User: What is the target, and where does the minibinder sit on it? These are the sequences.

Target: MGKVHIFTNSVSDLSPELAAQYGITLVPDTMIFDGRVYLNNIDIDPPRFFSMMKKADKLPTSSHPNIAQYIDSFRTVREGHEILCIAITSKMSGSFGTAGIAAREMSENGVRVTVYDSLQVSHGLAMMAIEAAKQAALGKSCSEICAFLDELRPRVGVYFSMRSLQNAKKGGRVGAIRALAADALGIKPILQFSDGLVRDVGVVRGLPSAREAVFKRFTRSVDPSHECFVFHSGNYDEAEALRARILTHFPGMTVHLAWVGAVIGIYTGEGCLGLAYRLRA

Starting binder: MTPWERFFKSLEEEVTFEEFRDLVIEAMMILKNHPEEVKNPEVYRRELLGLYPELEEWVAEREAEERGR

This is the structural model for those sequences.
Amino acid sequence: MGKVHIFTNSVSDLSPELAAQYGITLVPDTMIFDGRVYLNNIDIDPPRFFSMMKKADKLPTSSHPNIAQYIDSFRTVREGHEILCIAITSKMSGSFGTAGIAAREMSENGVRVTVYDSLQVSHGLAMMAIEAAKQAALGKSCSEICAFLDELRPRVGVYFSMRSLQNAKKGGRVGAIRALAADALGIKPILQFSDGLVRDVGVVRGLPSAREAVFKRFTRSVDPSHECFVFHSGNYDEAEALRARILTHFPGMTVHLAWVGAVIGIYTGEGCLGLAYRLRA
Amino acid sequence: MTPWERFFKSLEEEVTFEEFRDLVIEAMMILKNHPEEVKNPEVYRRELLGLYPELEEWVAEREAEERGR
């Protein structure tokens, strides 16, 4: 049986370095910013993107990879090997369907491609891709890895708060956020990514209280024997403080400090702060 | 404390969305009946109406109940 190669979208927000460490291939999303086309994390990285956003009058746009881009990426794997492509949630992107079309075409070229709907995005997707890569390194078959991901998926916890909901509102990728309009009152939702969508799970006045509510949910639900991500969209000092706070609470936990990527950052704007982690049983 | 100040004090700690909904109904009644207690009441009215398409109906039902007592 050939080796299983793990692919995922660049909207997993994995850095190229972390993806390379685990042997994960990133299929880049496309961003159009001021009339120029950028391949996410190839032509533009998160620090540069958020710097450009400070000066921008109009929001950039994005698109998922097209069929040709998926095929070109999949063709890097030799005949007799398999690909497991862990795609961004089908509830928020056409990428799963497009990857599926490319996968069917690749079967004529002797490369079996399985596309898995993560029902995740950003660092929740990153967690699933990393764990899948670990299973592949142990020699697990594609079907075994998919079964593992089915068990993992409900155990992925993602909670966050945003400094402003304006970009999410303008961009239309708001999921089931019911308290979106309350932002102008200084009232902040506590946000969760669950079942393929963003939704509010609580409401509080003020961003500092929202940050605290996210931390409380984390400490009450985390399995600290697994690694987690502290993710941010340019508010590095807040993220560092959160990481330090987690390590005080759980000394010895592996806590990655990570960027919200450029494409996801279109919708979060600057000042998103959150956690992606393994829920305890 | 004004009723509007009480609304914001209730949100100093996290509430459920259902609890928030009840607070929004109360806040809308304050904006309708006592707009002088709120700076920029039309802005806040618009933002609260954006939370629940049914909000005006729920407020009207609450008002009708109070008149019928």

Expert: The target is DegV, a fatty acid-binding protein from Clostridia. The site includes a largely nonpolar stretch from L180 to I190, a strand from D200 to R205, and a helix carrying K216 and R217. All structures and outcomes here are computed predictions, untested by experiment.

At the start, binder L11 and V15 form backbone hydrogen bonds with target R205 and V203, respectively. Binder F8, Y44 and L48 surround target L185. Each candidate makes a swap in the parent sequence, meaning the best design so far, and is compared with it.

User: What does Y44→M do in the binder's third helix?

Expert: It is predicted to stabilize the complex. The tyrosine rests on target L185, whereas the methionine has no lasting target contact. Binder E47 and L51 now meet L185 and binder F20 reaches target A182, while E47 leaves target A184 and binder L48 leaves L185. The benefit may come from this repacking. M44 enters the parent sequence.

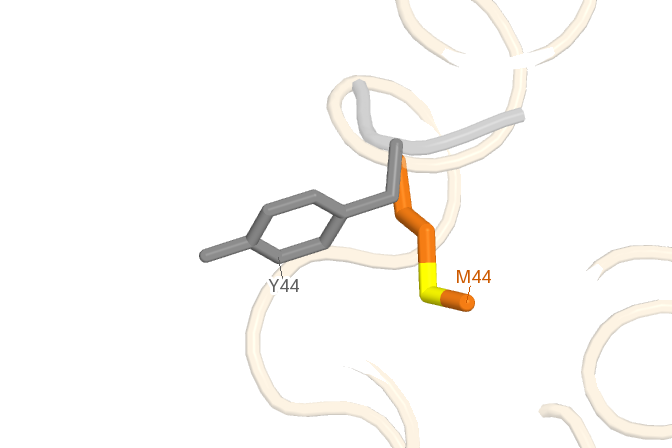
Y44→M, with the old binder overlaid on the new pose, the old side chain gray and the new orange; target residues, otherwise blue, are too distant to appear. Throughout, dashed lines are the polar contacts of just the one model drawn; a bond that most other predictions lack is treated as absent in the text.

User: And R67→K, in the fourth helix?

Expert: This swap is predicted to destabilize the complex. Both side chains are positively charged and neither keeps in touch with the target, so the contacts do not explain the result. R67 stays.

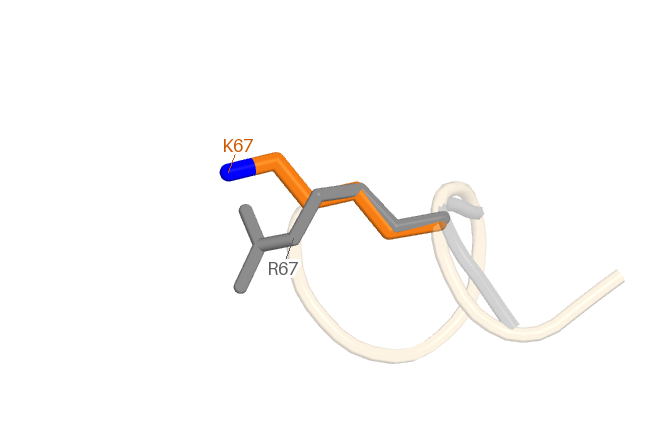
R67→K, with the old binder overlaid on the new pose and no target residue near enough to draw.

User: What about L51→Y, in the third helix?

Expert: The prediction is a strongly destabilized complex. Leucine lies against target A182 and L185, while tyrosine touches A184 instead. Binder F8 also loses target I187, and binder E47 loses L185. The larger ring probably fits this nonpolar patch poorly.

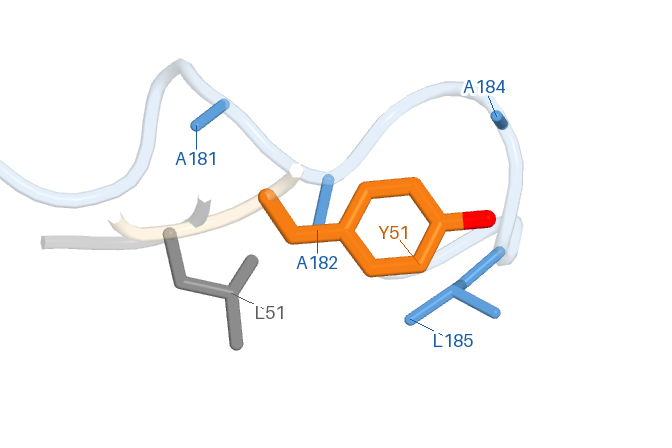
L51→Y beside target A181, A182, A184 and L185.

User: How does F7→W fare in the first helix?

Expert: Tryptophan is predicted to destabilize the complex. It keeps phenylalanine's contact with target I187 and adds L185, and binder M44 and E47 gain contacts too. However, binder F8 parts from I187, F20 from target A182, and binder E18 loses its salt bridge to target R178. Accommodating the bulkier ring may cost more than it returns.

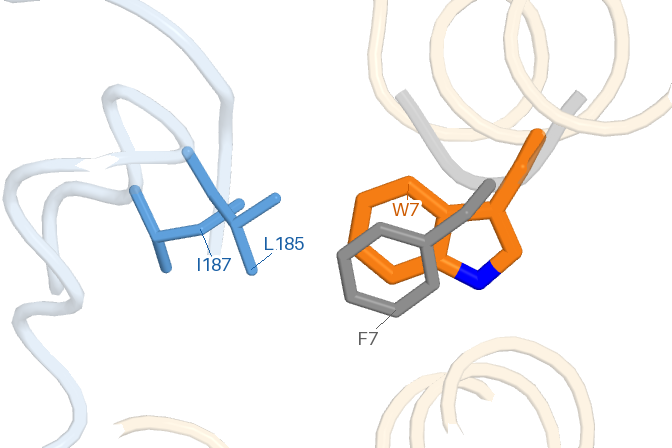
F7→W with target L185 and I187.

User: What happens with Y52→M?

Expert: Predicted stability is essentially unchanged. This loop tyrosine only grazes target R178 and A179, and methionine finds no steady partner, so there seems little to lose. The parent sequence keeps Y52.

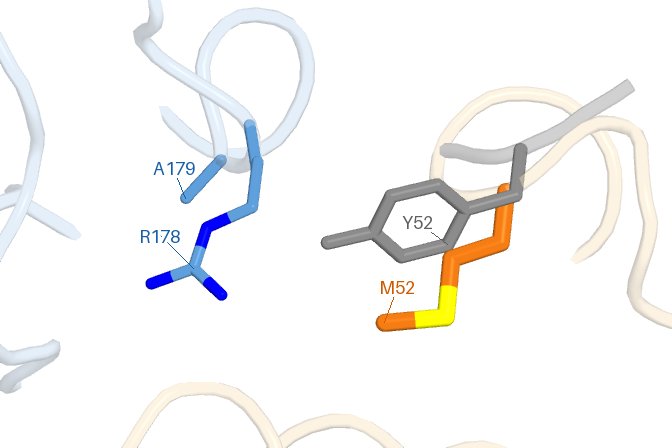
Y52→M near target R178 and A179.

User: What does F17→D do in the second helix?

Expert: It is predicted to destabilize the complex severely. Phenylalanine leans on target R178, but with aspartate the binder cannot be placed reliably. Although an acid might seem a natural partner for arginine, nonpolar bulk may matter more here.

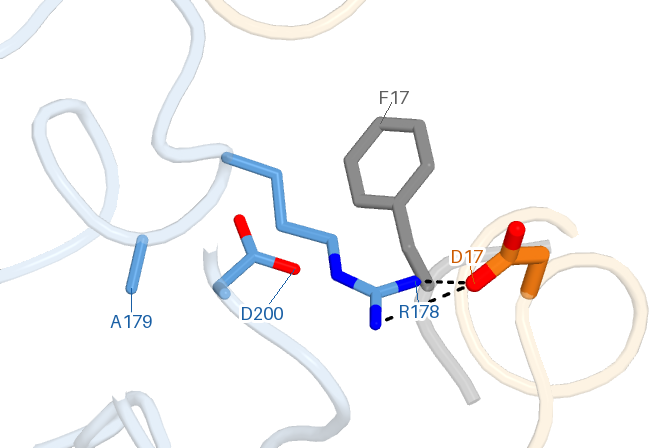
F17→D with target R178, A179 and D200.

User: And E12→A, in the loop after the first helix?

Expert: A large destabilization is predicted. The glutamate only brushes target V204 and S209, yet the alanine candidate has no dependable binding position. Such light contacts do not account for so large an effect.

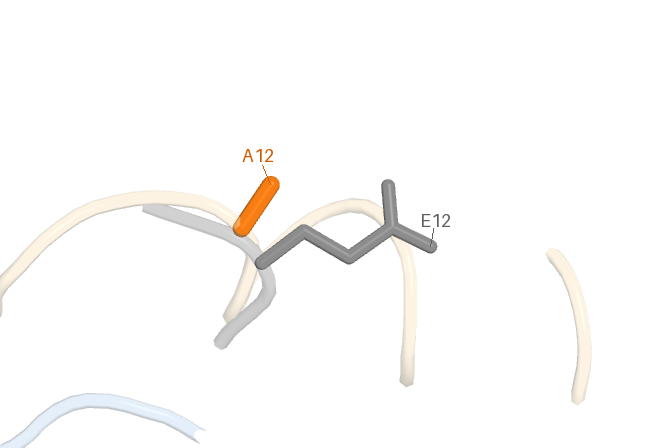
E12→A, with no target residue within drawing range.

User: How does L51→I compare with the parent sequence?

Expert: Isoleucine is predicted to destabilize the complex. It retains target A182 but gives up L185, and the salt bridge from binder E18 to target R178 disappears. Tyrosine also loses L185, which suggests that leucine's particular shape suits this spot.

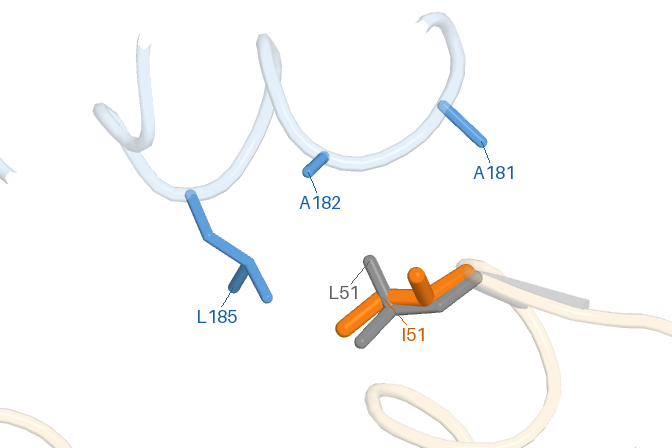
L51→I alongside target A181, A182 and L185.

User: What about F17→E?

Expert: This candidate's complex is predicted to be greatly destabilized. Where phenylalanine sits against target R178, glutamate leaves the binder's placement uncertain. Lengthening the acid does not help, consistent with a position that prefers a nonpolar side chain.

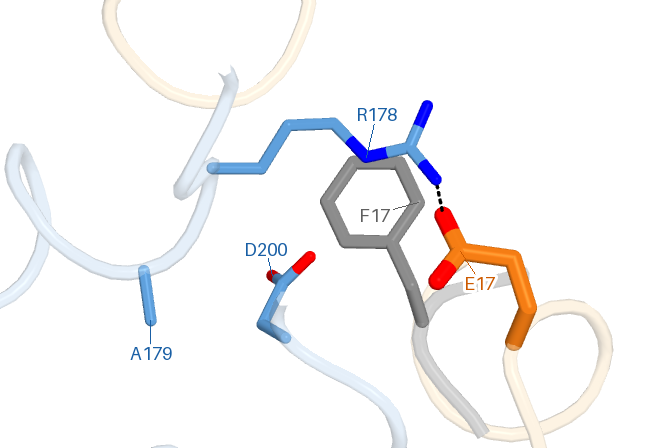
F17→E with target R178, A179 and D200.

User: And F17→L?

Expert: Leucine is predicted to stabilize the complex. It trades the ring's contact with target R178 for D200, V201 and G202 along the strand. Binder E14, F20 and M44 gain target A213, L180 and L185, respectively, although binder F7 and F8 leave target I187 and the E18 salt bridge goes. Leucine plausibly preserves nonpolar character while fitting the strand better. L17 joins M44 in the parent sequence.

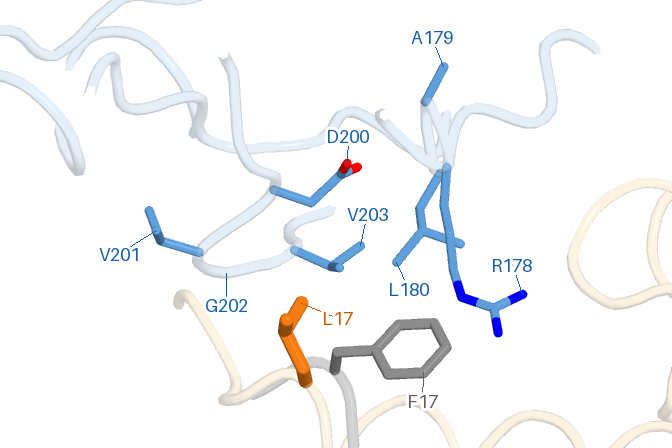
F17→L amid target R178 to L180 and D200 to V203.

User: What does E14→V do in the binder's first loop?

Expert: It is predicted to destabilize the complex sharply. Glutamate lies along target I190, G202 and A213 and forms a salt bridge with R217. Valine keeps I190 and G202 and adds V204, but loses A213 and the charge pairing. Binder L17 also slips off target V201 and G202, and binder Y52 off target L180. The missing salt bridge is a likely contributor.

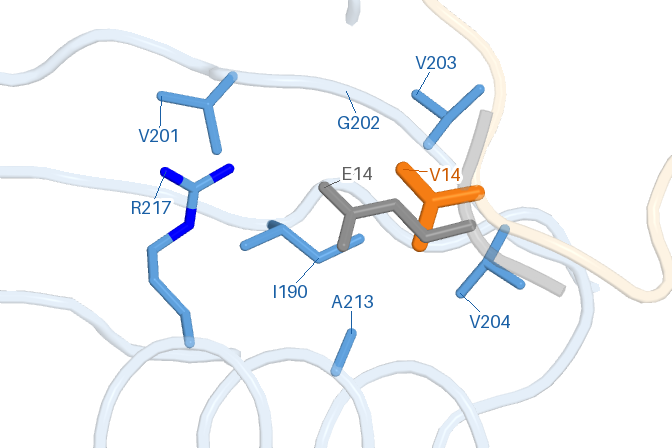
E14→V with target residues including I190, G202, V204, A213 and R217.

User: How about M44→L?

Expert: The swap is predicted to destabilize the complex. In the current parent sequence, methionine touches target L185. Leucine touches both A184 and L185, and binder F7 also reaches L185. Meanwhile, binder E47 and L48 lose L185 and L51 loses target A182. Flexible, unbranched methionine may accommodate its neighbors better than leucine or tyrosine does.

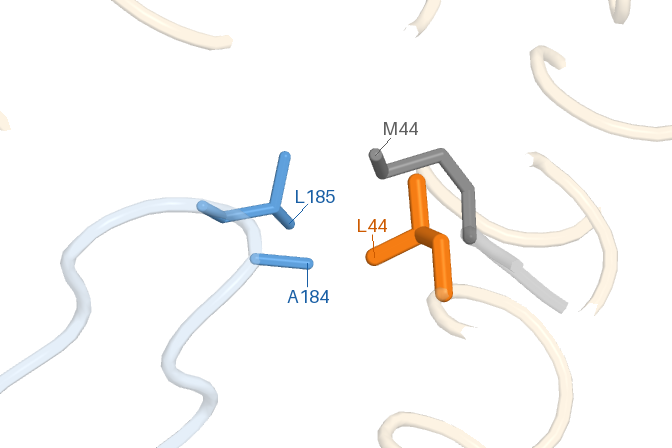
M44→L next to target A184 and L185.

User: What happens with F8→L, in the first helix?

Expert: The complex is predicted to be stabilized. Phenylalanine contacts target L185 and R205, whereas leucine keeps only R205, and binder E47 also loses L185. These losses offer no clear reason for the gain. L8 is carried into the parent sequence with L17 and M44.

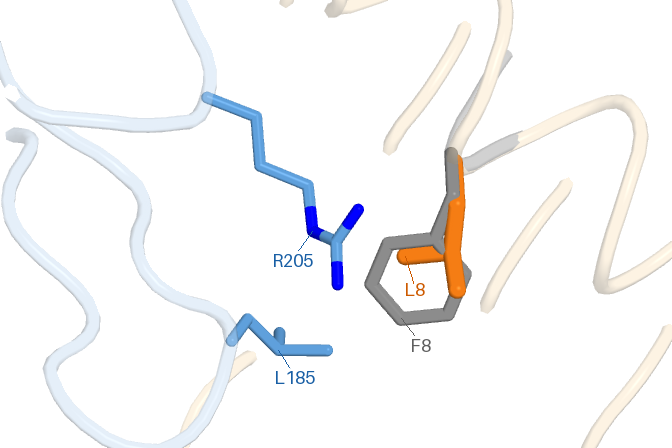
F8→L with target L185 and R205.

User: And E47→W, in the third helix?

Expert: Tryptophan here is predicted to destabilize the complex strongly. Glutamate nestles against target A182 and A184 and hydrogen-bonds to the backbone of D183 and A184. Tryptophan instead bonds to the A181 backbone and touches A181, A182 and L185. Binder E12, F20 and L48 lose target S209, L180 and L185, respectively. A carboxylate can accept hydrogen bonds from backbone amides, a role the bulky indole probably cannot fill.

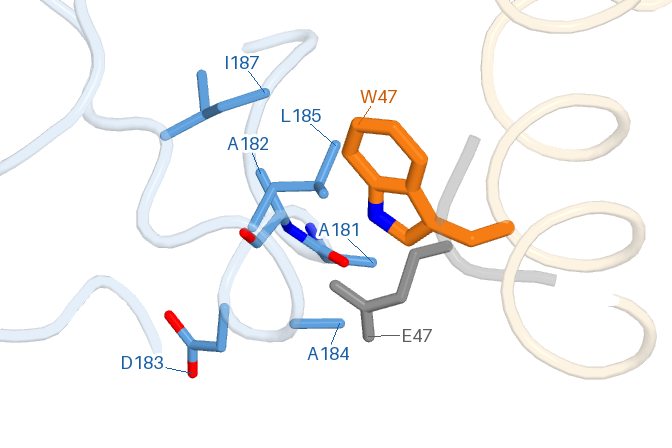
E47→W beside target A181 to L185 and I187.

User: What does E14→D do?

Expert: Destabilization is predicted. Aspartate preserves the salt bridge to target R217 and the contacts with I190 and A213, but misses G202, while binder E47 picks up target D183. Alongside the larger penalty for valine, this suggests that both charge and reach matter. E14 stays.

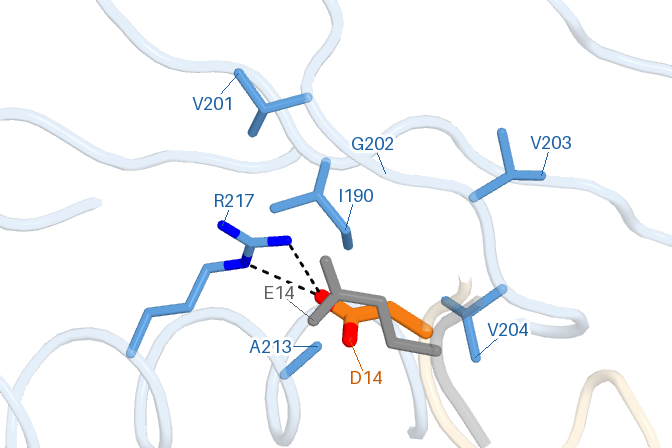
E14→D with target residues including I190, G202, A213 and R217.

User: Which design ranks highest overall?

Expert: The one carrying F8→L/F17→L/Y44→M. Together these swaps are predicted to stabilize the complex greatly relative to the start, with a confidently modelled interface.

Its sequence: MTPWERFLKSLEEEVTLEEFRDLVIEAMMILKNHPEEVKNPEVMRRELLGLYPELEEWVAEREAEERGR

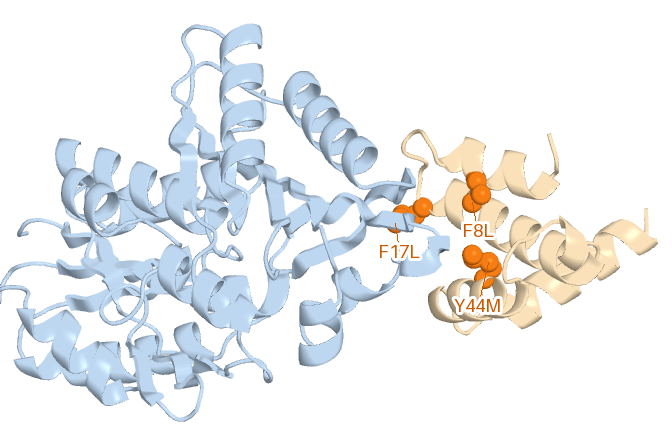
The whole final complex, with the target pale blue, the binder pale orange and the side chains of F8→L/F17→L/Y44→M as orange spheres.

User: What does this target want from a binder?

Expert: The predictions favor backbone pairing with the target strand, through binder L11 to R205 and V15 to V203. Between them sit the binder's glutamates: E12 hydrogen-bonds through its backbone to target S209, E13 pairs with target K216, and E14 with target R217. On either side, leucine is preferred to phenylalanine, at position 8 against target R205 and at 17 against target D200 to G202.

They also favor nonpolar cover for target L180, A182, L185 and I187, supplied by binder W4, L11, F20, M44, L48, L51 and Y52. Of the variants tried, methionine does best at 44 and leucine at 51, while glutamate at 47 engages the target backbone.

The predictions argue against acids at binder position 17, shorter or uncharged replacements at 14, tryptophan at 7 or 47, and tyrosine or isoleucine at 51. They also favor keeping E12 over alanine and R67 over lysine, so even a residue with little or no target contact may not be free to change.